Side-chain swaps in a nanobody against a DUF4440 domain-containing protein

The target is a DUF4440 domain-containing protein from Bacteroidota.

Target sequence: MKKLILFLLLSIVCKVNAQTEKDKSQILSILDQQTKAWNNGDVSNFMKGYWESDSLMYIGKSGVTYGYNKTLENYKKNYPNKAAMGTLAFDIIKVNFIASNACFVVGKWHLTRPEKGDIGGHYTLLWKKINGEWVIVADHSS

Starting nanobody, numbered sequentially along the chain: DVQLQASGGGSVQAGGSLRLSCVASQNVNLFLVLGWYRQVPGSQRERVALIMDGKTYYAGSVEGRFTISRDNAKNSIYLQMNNLKPEDSAVYYCRAVQGRRYWGQGTQVTVSS

Structure prediction before any mutation:
């Protein structure tokens, strides 16, 4: 009886660790796909990493933007062409699961723009798993 | 996982030449940006040369003297440095970009007057 309970507890811990690594890989894959979309000049596909909701929060120097559509519009306005978009890279600093369906990511972003000048900064991303899919629900980029 | 290995640094008299090499663990045609940077102690790392979108870009201080190139067959990036000056003395780093920024280890260049 006690040996069976210990075996069952160890099996549960192994399954939880495997799911966490799968979730981390999915989040990192979405970030990679975002860089690919951006680097192809495709802001609309870049936006597919974000929660498609009026409740999405994007926090920048000018304050909080609420909503997916407004955030997309601001990206198109601020990055109207490939010279402005440059070549995007992410450098991930921390991936911290705060619950089975919630993850906090800290990273760096960088745009290589040889004609307009390089820019970059940091972001913090709050991720949630919604309907089986990981999405960014809040983004604070500086 | 991408690894970059820079080499070819050394000591040279002013007016001399050096060729830096950077070998990638993956095919260099997979990268969107290839470049060389340099750093003098106490300063920020500065861009020296880039290949991006089939074009080359140079810092003004090295234009006409340095040439960046690539050899896809050898998975390598080069920096040919001609007419070297004491102010070119620095640790040189190669960089590649695809999703992330990948850096090589530094190689020291020292130019004596």
């Amino acid at each position: 009886m006690k040996k069976l309970i210990l075996f069952l507890l160890l099996s549960i811990v192994c399954k939880v660790n495997a799911q966490t690594e799968k979730d981390k890989s999915q989040i990192l894959s979405i970030l990679d796909q975002q860089t690919k979309a951006w680097n192809n000049g495709d802001v609309s596909n870049f936006m597919k990493g974000y929660w498609e909701s009026d409740s999405l929060m994007y926090i920048g120097k000018s304050g909080v933007t609420y909503g997916y559509n407004k955030t997309l519009e601001n990206y198109k306005k601020n990055y109207p062409n490939k010279a402005a978009m440059g070549t995007l890279a992410f450098d991930i600093i921390k991936v911290n699961f705060i619950a089975s369906n919630a993850c906090f990511v800290v990273g760096k972003w960088h745009l290589t723009r040889p004609e307009k000048g390089d820019i970059g900064g940091h972001y913090t991303l709050l991720w949630k798993k919604i309907n089986g899919e990981w999405v960014i629900v809040a983004d604070h980029s500086s | 996982d991408v690894q970059l290995q820079a080499s070819g640094g050394g000591s040279v008299q002013a007016g001399g030449s050096l060729r830096l090499s950077c070998v990638a663990s993956q095919n260099v045609n997979l990268f969107l940006v290839l470049g060389w940077y340099r750093q003098v102690p106490g300063s920020q790392r500065e861009r020296v040369a880039l290949i991006m979108d089939g074009k080359t870009y140079y810092a003004g201080s090295v234009e006409g003297r340095f040439t960046i190139s690539r050899d896809n067959a050898k998975n390598s990036i080069y920096l040919q440095m001609n007419n070297l000056k004491p102010e070119d003395s620095a640790v040189y780093y190669c960089r590649a970009v695809q999703g992330r920024r990948y850096w090589g280890q530094g190689t020291q260049v020292t130019v004596s007057s």

Every structure and binding outcome described here is computed, and none has been measured.

The first variant combines G99I and R101L in the binder's CDR3. Gly99 makes a backbone-to-backbone hydrogen bond with target Phe90, while Arg101 lies against target Ala89 and His110 and holds Asp91 through a salt bridge and a backbone hydrogen bond. The pair is expected to reduce affinity greatly. Ile99 reaches the target helix at Asp32, Thr35 and Lys36, Leu101 stays on Ala89 and His110, and polar contacts appear elsewhere. However, the bonds these positions made to Phe90 and Asp91 are gone, which may loosen the loop from the target strand.

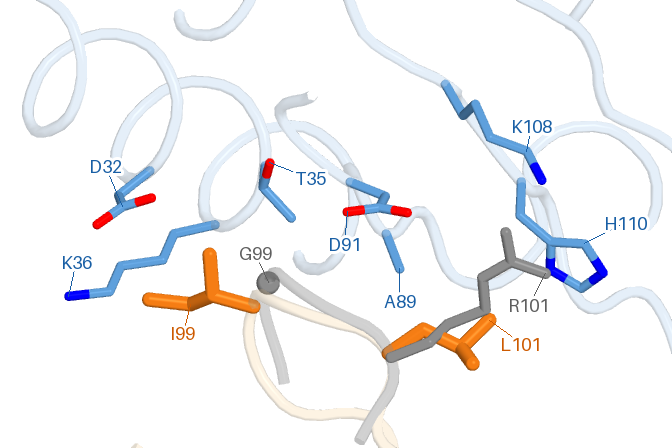
G99I and R101L, with old side chains in gray, new ones in orange and target residues, including Thr35, Asp91 and His110, in blue. In every panel, a dashed line is a polar contact in that particular model; the discussion ignores those that don't recur across predictions.

Y57Q alters CDR2 of the starting design, where Tyr57 rests on target Pro114. This variant ranks far lower, and no reliable binding pose emerges. Aromatic rings stack well on proline, so a flexible, polar glutamine is probably a poor substitute on this target loop.

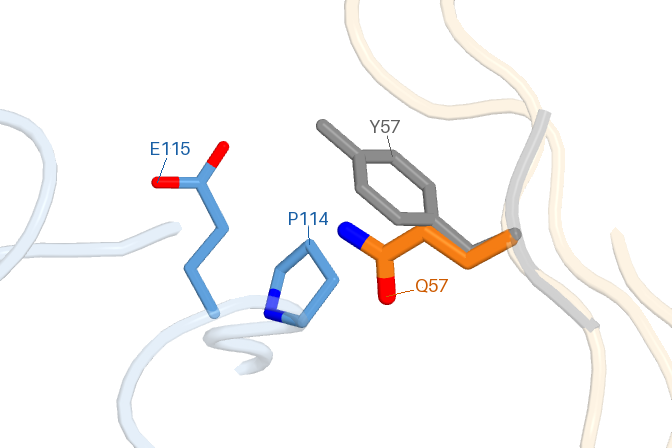
Y57Q laid onto the earlier design's pose, beside target Pro114 and Glu115.

Y57V and G99R together replace the binder's ring on target Pro114 and the glycine bonded to target Phe90. The combination is predicted to be strongly deleterious. Its placement on the target is uncertain, and neither swap can be blamed alone, although the result is again compatible with a need for the ring at position 57.

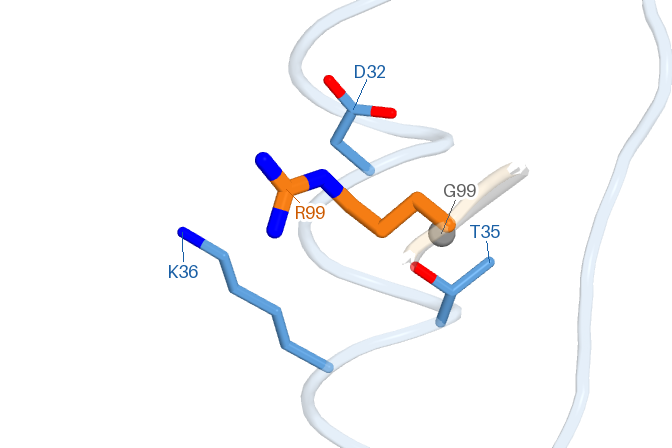
G99R near target Asp32, Thr35 and Lys36.

R101L is next made alone, removing the arginine that pairs with target Asp91 and covers Ala89 and His110. The variant ranks higher and becomes the current lead. Leu101 keeps the packing without the bonds to Asp91, while binder Tyr37 gains a hydrogen bond to target Asp118, and binder Arg47 meets target Pro114 and bonds to its backbone. The salt bridge from position 101 thus seems dispensable, which points to G99I as the likely liability in the first variant.

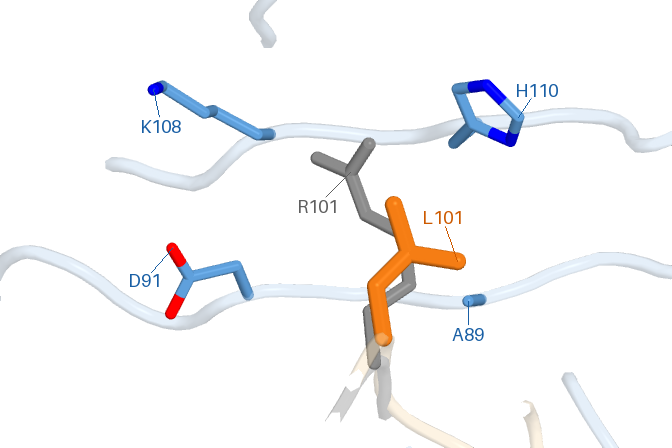
R101L among target Ala89, Asp91, Lys108 and His110.

On this background come L32I, R95Y and G99T. Binder Leu32 touches target Asn39 and Thr87, Arg95 bonds to target Thr112 and pairs with Asp118, and Gly99 bonds to target Phe90. A large reduction in affinity is expected. With no dependable model of the complex, the cause is unresolved, though threonine, like isoleucine, branches close to the backbone and may be awkward at position 99.

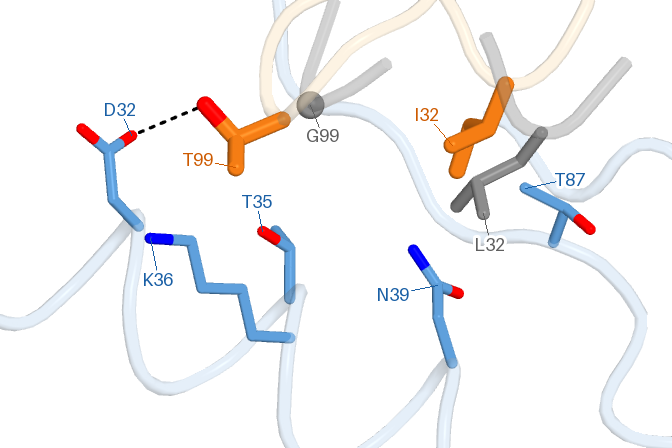
G99T and L32I with target Asp32, Thr35, Lys36, Asn39 and Thr87.

Another variant carries L50F, V97F and R100T. In the current lead, Leu50 sits against target Pro114, Val97 grazes target Thr87, Ala89 and Thr112, and Arg100 forms a salt bridge with target Asp91. The result ranks much lower and cannot be placed with confidence. The added rings may crowd the interface, but their effect cannot be separated from the loss of the charge.

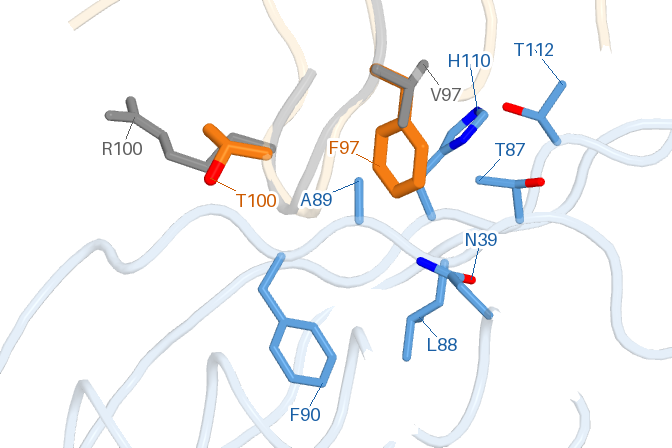
V97F and R100T laid onto the earlier design's pose, near target Thr87, Ala89, Phe90 and Thr112.

L32V, Y57I and L101Y change a residue in each binding loop: Leu32 on target Asn39 and Thr87, Tyr57 on target Pro114, and Leu101 on target Ala89 and His110. Together they are predicted to be highly deleterious. The binding geometry is left undefined, and removal of the Tyr57 ring is one plausible contributor.

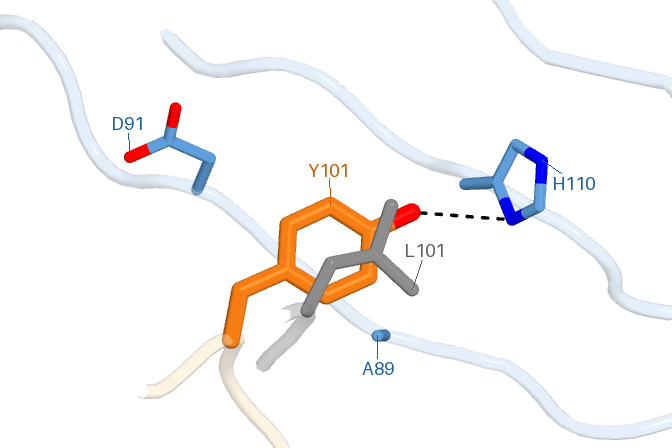
L101Y beside target Ala89, Asp91 and His110.

L101M exchanges the leucine on target Ala89 and His110 for a longer, unbranched side chain. The swap is expected to reduce affinity. Met101 extends its contacts to target Phe90, Asp91, Lys108 and Trp109, including a backbone bond to Phe90, but binder Arg47 and Leu50 both let go of target Pro114. The nanobody appears to shift, gaining on the strands at the expense of the loop.

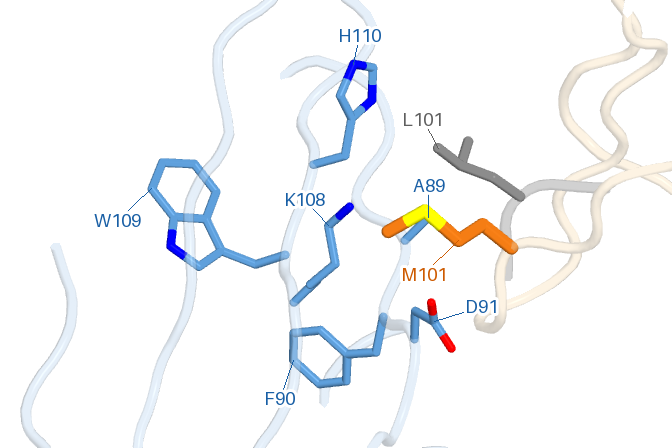
L101M with target Ala89 to Asp91 and Lys108 to His110.

L32Y and R95Q replace the CDR1 leucine on target Asn39 and Thr87 and the CDR3 arginine that engages target Thr112 and Asp118. This pair is predicted to be beneficial and joins R101L in the current lead. Tyr32 retains the leucine's partners, whereas Gln95 makes no persistent contact. Binder Tyr57 gains a hydrogen bond to target Glu115, while the links from binder Tyr37 to Asp118 and binder Arg47 to Pro114 disappear. The binder may be settling differently against the target loop, though this variant alone cannot apportion the credit.

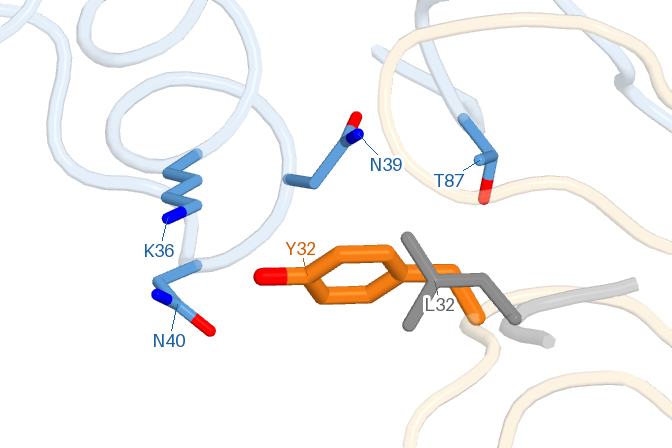
L32Y near target Lys36, Asn39, Asn40 and Thr87.

Q95R puts arginine back in place of the glutamine, which has no lasting partner, and leaves Tyr32 as it is. The variant ranks far lower than the current lead. Arg95 recovers its hydrogen bond to target Thr112, but target Glu115 loses its salt bridge with binder Lys55 and its hydrogen bond with binder Tyr57. Glutamine is therefore favored alongside Tyr32, perhaps because a smaller, neutral residue lets CDR2 approach Glu115.

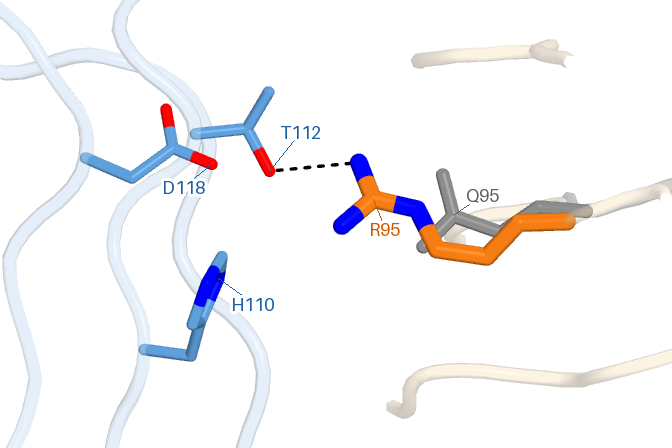
Q95R with target His110, Thr112 and Asp118.

Q95R is then paired with V28L in CDR1, where Val28, like Gln95, has no stable contact with the target. Affinity is expected to fall, though less steeply than with Q95R alone. Arg95 again bonds to target Thr112, and the same Glu115 contacts are lost. Binder Arg47 regains target Pro114, which may soften the loss, but Leu28 finds no steady partner, so the contacts do not explain its role.

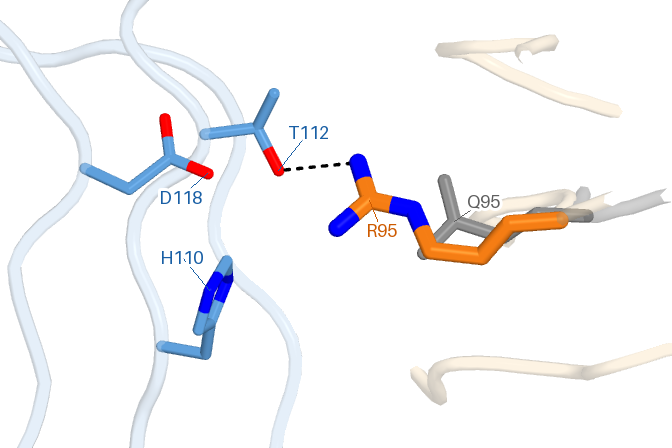
Q95R in the variant that also carries V28L, near target His110, Thr112 and Asp118.

V97T, G99F and R100S remodel CDR3. Here Val97 touches target Thr87, Gly99 bonds to the backbone of target Phe90, and Arg100 only brushes target Ala89 and Phe90. The set is expected to enhance affinity, and all three swaps pass into the current lead. Phe99 preserves the backbone bond while nestling among target Leu31, Asp32, Thr35, Phe90 and Ile92. Ser100 adds a hydrogen bond to the Phe90 backbone, and Thr97 makes only light contact. Filling this largely hydrophobic site between helix and strand, without giving up the bond as Ile99 did, is a likely source of the gain, although no swap is isolated.

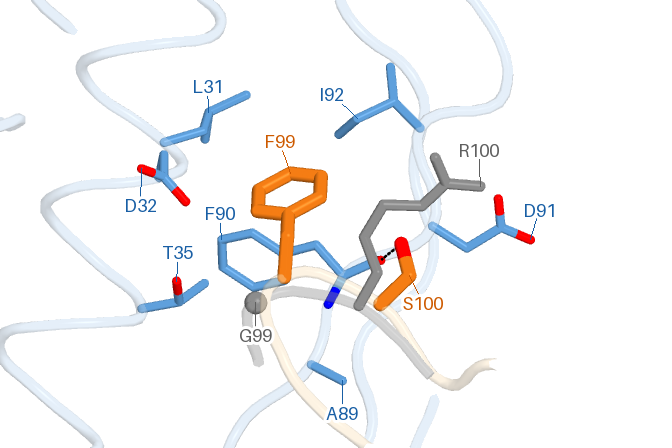
G99F and R100S among target Leu31, Asp32, Thr35, Phe90 and Ile92.

V33F enlarges the CDR1 valine that lies against target Thr87 and Thr112. The swap is predicted to be severely deleterious, and no credible pose remains. Valine probably occupies a tight space over the target strands that cannot accept a phenyl ring.

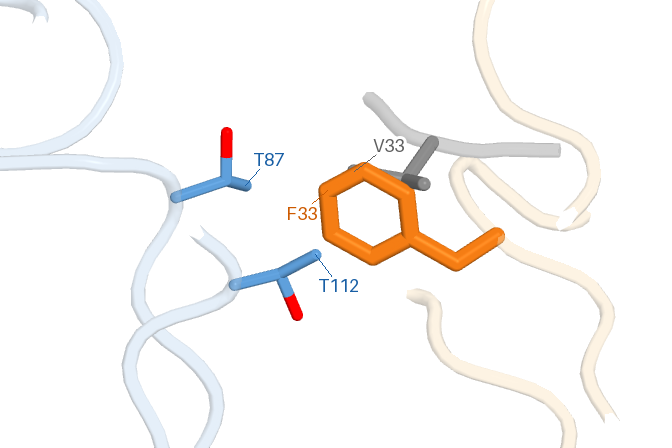
V33F beside target Thr87 and Thr112.

L101I moves the branch point of the side chain covering target Ala89 and His110. It is predicted to be neutral, so the current lead keeps leucine. Ile101 touches the same residues, suggesting that this site tolerates a modest change of shape.

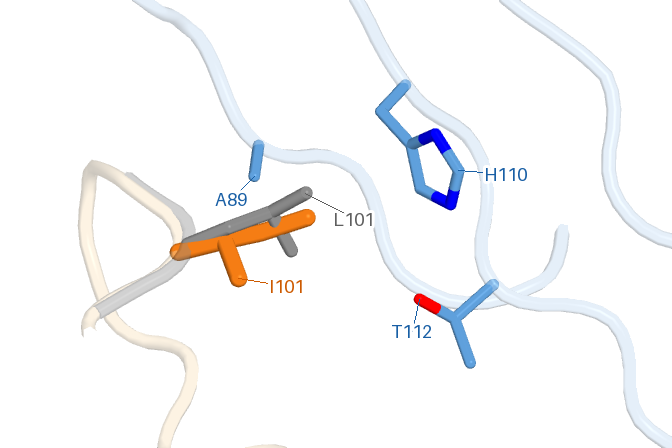
L101I with target Ala89, His110 and Thr112.

M52Q, D53P and Q98D arrive together. Binder Met52 lies across target Gly86, Thr87 and Pro114, Asp53 forms a salt bridge with target Lys82, and Gln98 skims target Asn39 and Leu88. The variant ranks much lower, with no trustworthy arrangement of the complex. Glutamine is more polar than methionine, and proline both removes a charge and constrains the backbone, so damage to CDR2 is plausible, but Q98D may also contribute.

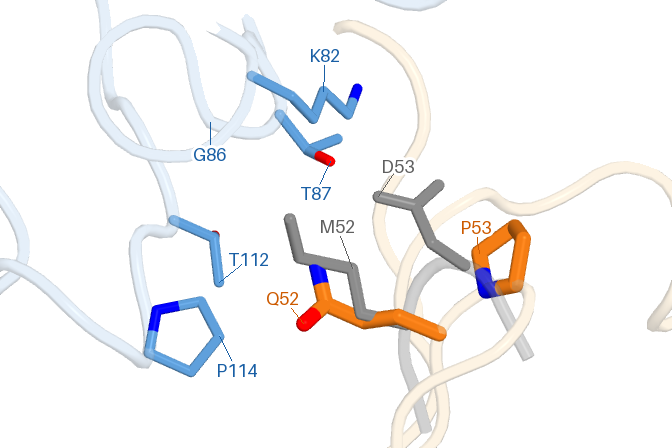
M52Q and D53P laid onto the earlier design's pose, near target Lys82, Gly86, Thr87 and Pro114.

L101E introduces a negative charge where leucine meets target Ala89 and His110. Expected affinity is essentially unchanged, and the swap is not retained. Glu101 maintains the packing and adds a hydrogen bond to His110, which may just offset the cost of partly withdrawing a carboxylate from water.

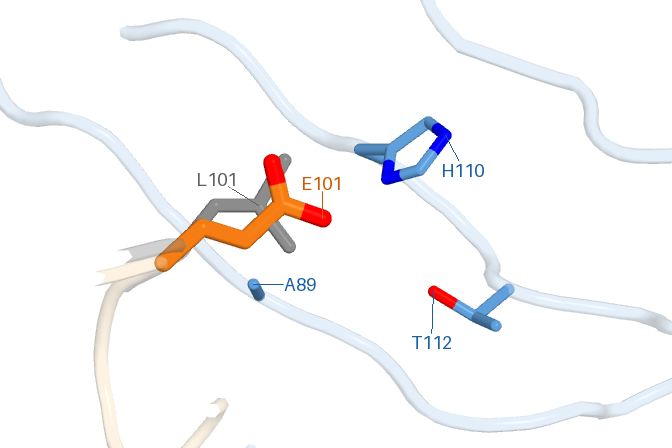
L101E next to target Ala89, His110 and Thr112.

Y32L, Q98R and F99S replace the binder's tyrosine on target Asn39 and Thr87, its lightly engaged glutamine near target Leu88, and its phenylalanine between the target helix and strand. They are expected to reduce affinity sharply. The pose is too uncertain for contacts to be assigned. Emptying the site around target Leu31 and Ile92 is a reasonable explanation, though the other swaps cannot be excluded.

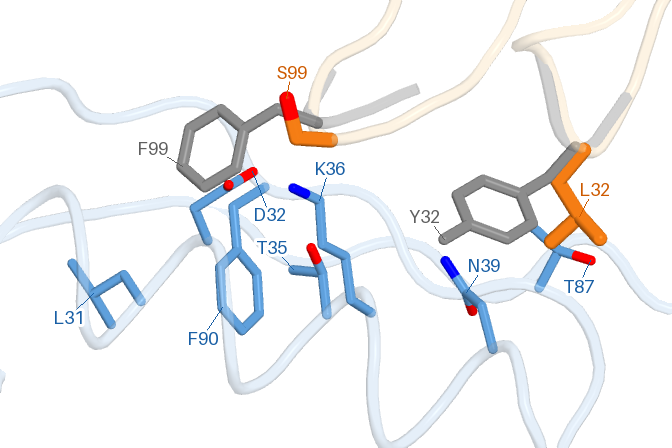
F99S and Y32L laid onto the earlier design's pose, with target Leu31, Thr35, Asn39, Thr87 and Phe90.

F99L and S100I substitute aliphatic side chains for the ring beside target Leu31 and Ile92 and the serine bonded to target Phe90. This variant ranks far lower and yields no convincing pose. Hydrophobicity alone seems insufficient here: leucine may fill the site less well than a flat ring, or isoleucine, bulky and lacking a hydroxyl, may disturb the pairing with the strand.

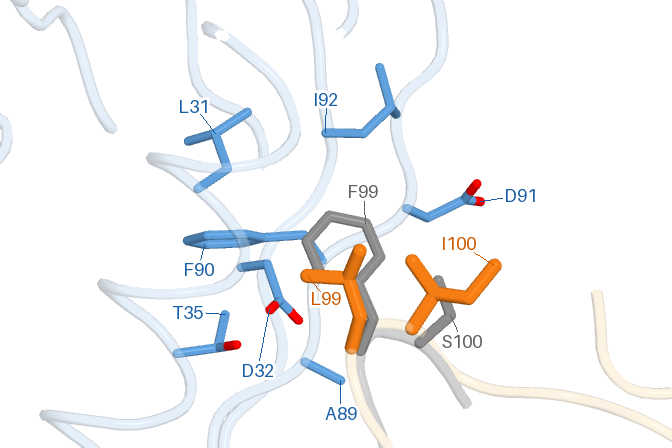
F99L and S100I near target Leu31, Thr35, Phe90 and Ile92.

The best design overall carries L32Y, R95Q, V97T, G99F, R100S and R101L. It ranks far higher than the starting nanobody, and its interface is predicted with confidence.

Final sequence: DVQLQASGGGSVQAGGSLRLSCVASQNVNLFYVLGWYRQVPGSQRERVALIMDGKTYYAGSVEGRFTISRDNAKNSIYLQMNNLKPEDSAVYYCQATQFSLYWGQGTQVTVSS

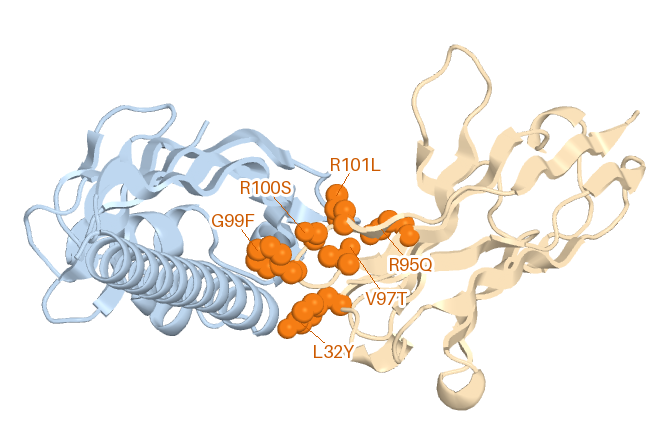
The final complex, with the target in pale blue, the binder in pale orange and side chains that differ from the start as orange spheres.

Taken together, the predictions favor a binder whose CDR3 hydrogen-bonds to the target backbone at Phe90 while placing an aromatic ring against target Leu31, Thr35 and Ile92. Binder Phe99 and a small, polar Ser100, introduced together with Thr97, supply this arrangement. At the target loop, the favored design surrounds Pro114 with binder Leu50, Met52 and an aromatic Tyr57, and offers complementary charges, with binder Arg47, Asp53 and Lys55 facing target Asp118, Lys82 and Glu115, respectively. Between these regions, binder Tyr32 and a compact Val33 cover target Thr87, and glutamine is preferred at binder position 95.

Binder position 101 is more permissive, with leucine, isoleucine and glutamate ranking alike over target Ala89 and His110, although arginine and methionine fare worse than leucine. The predictions argue against a bulky ring at binder position 33, loss of the ring at 57, arginine at 95 alongside Tyr32, and changes at 99 that sacrifice the backbone bond. They also disfavor swaps that add local contacts while loosening the hold on target Pro114 or Glu115.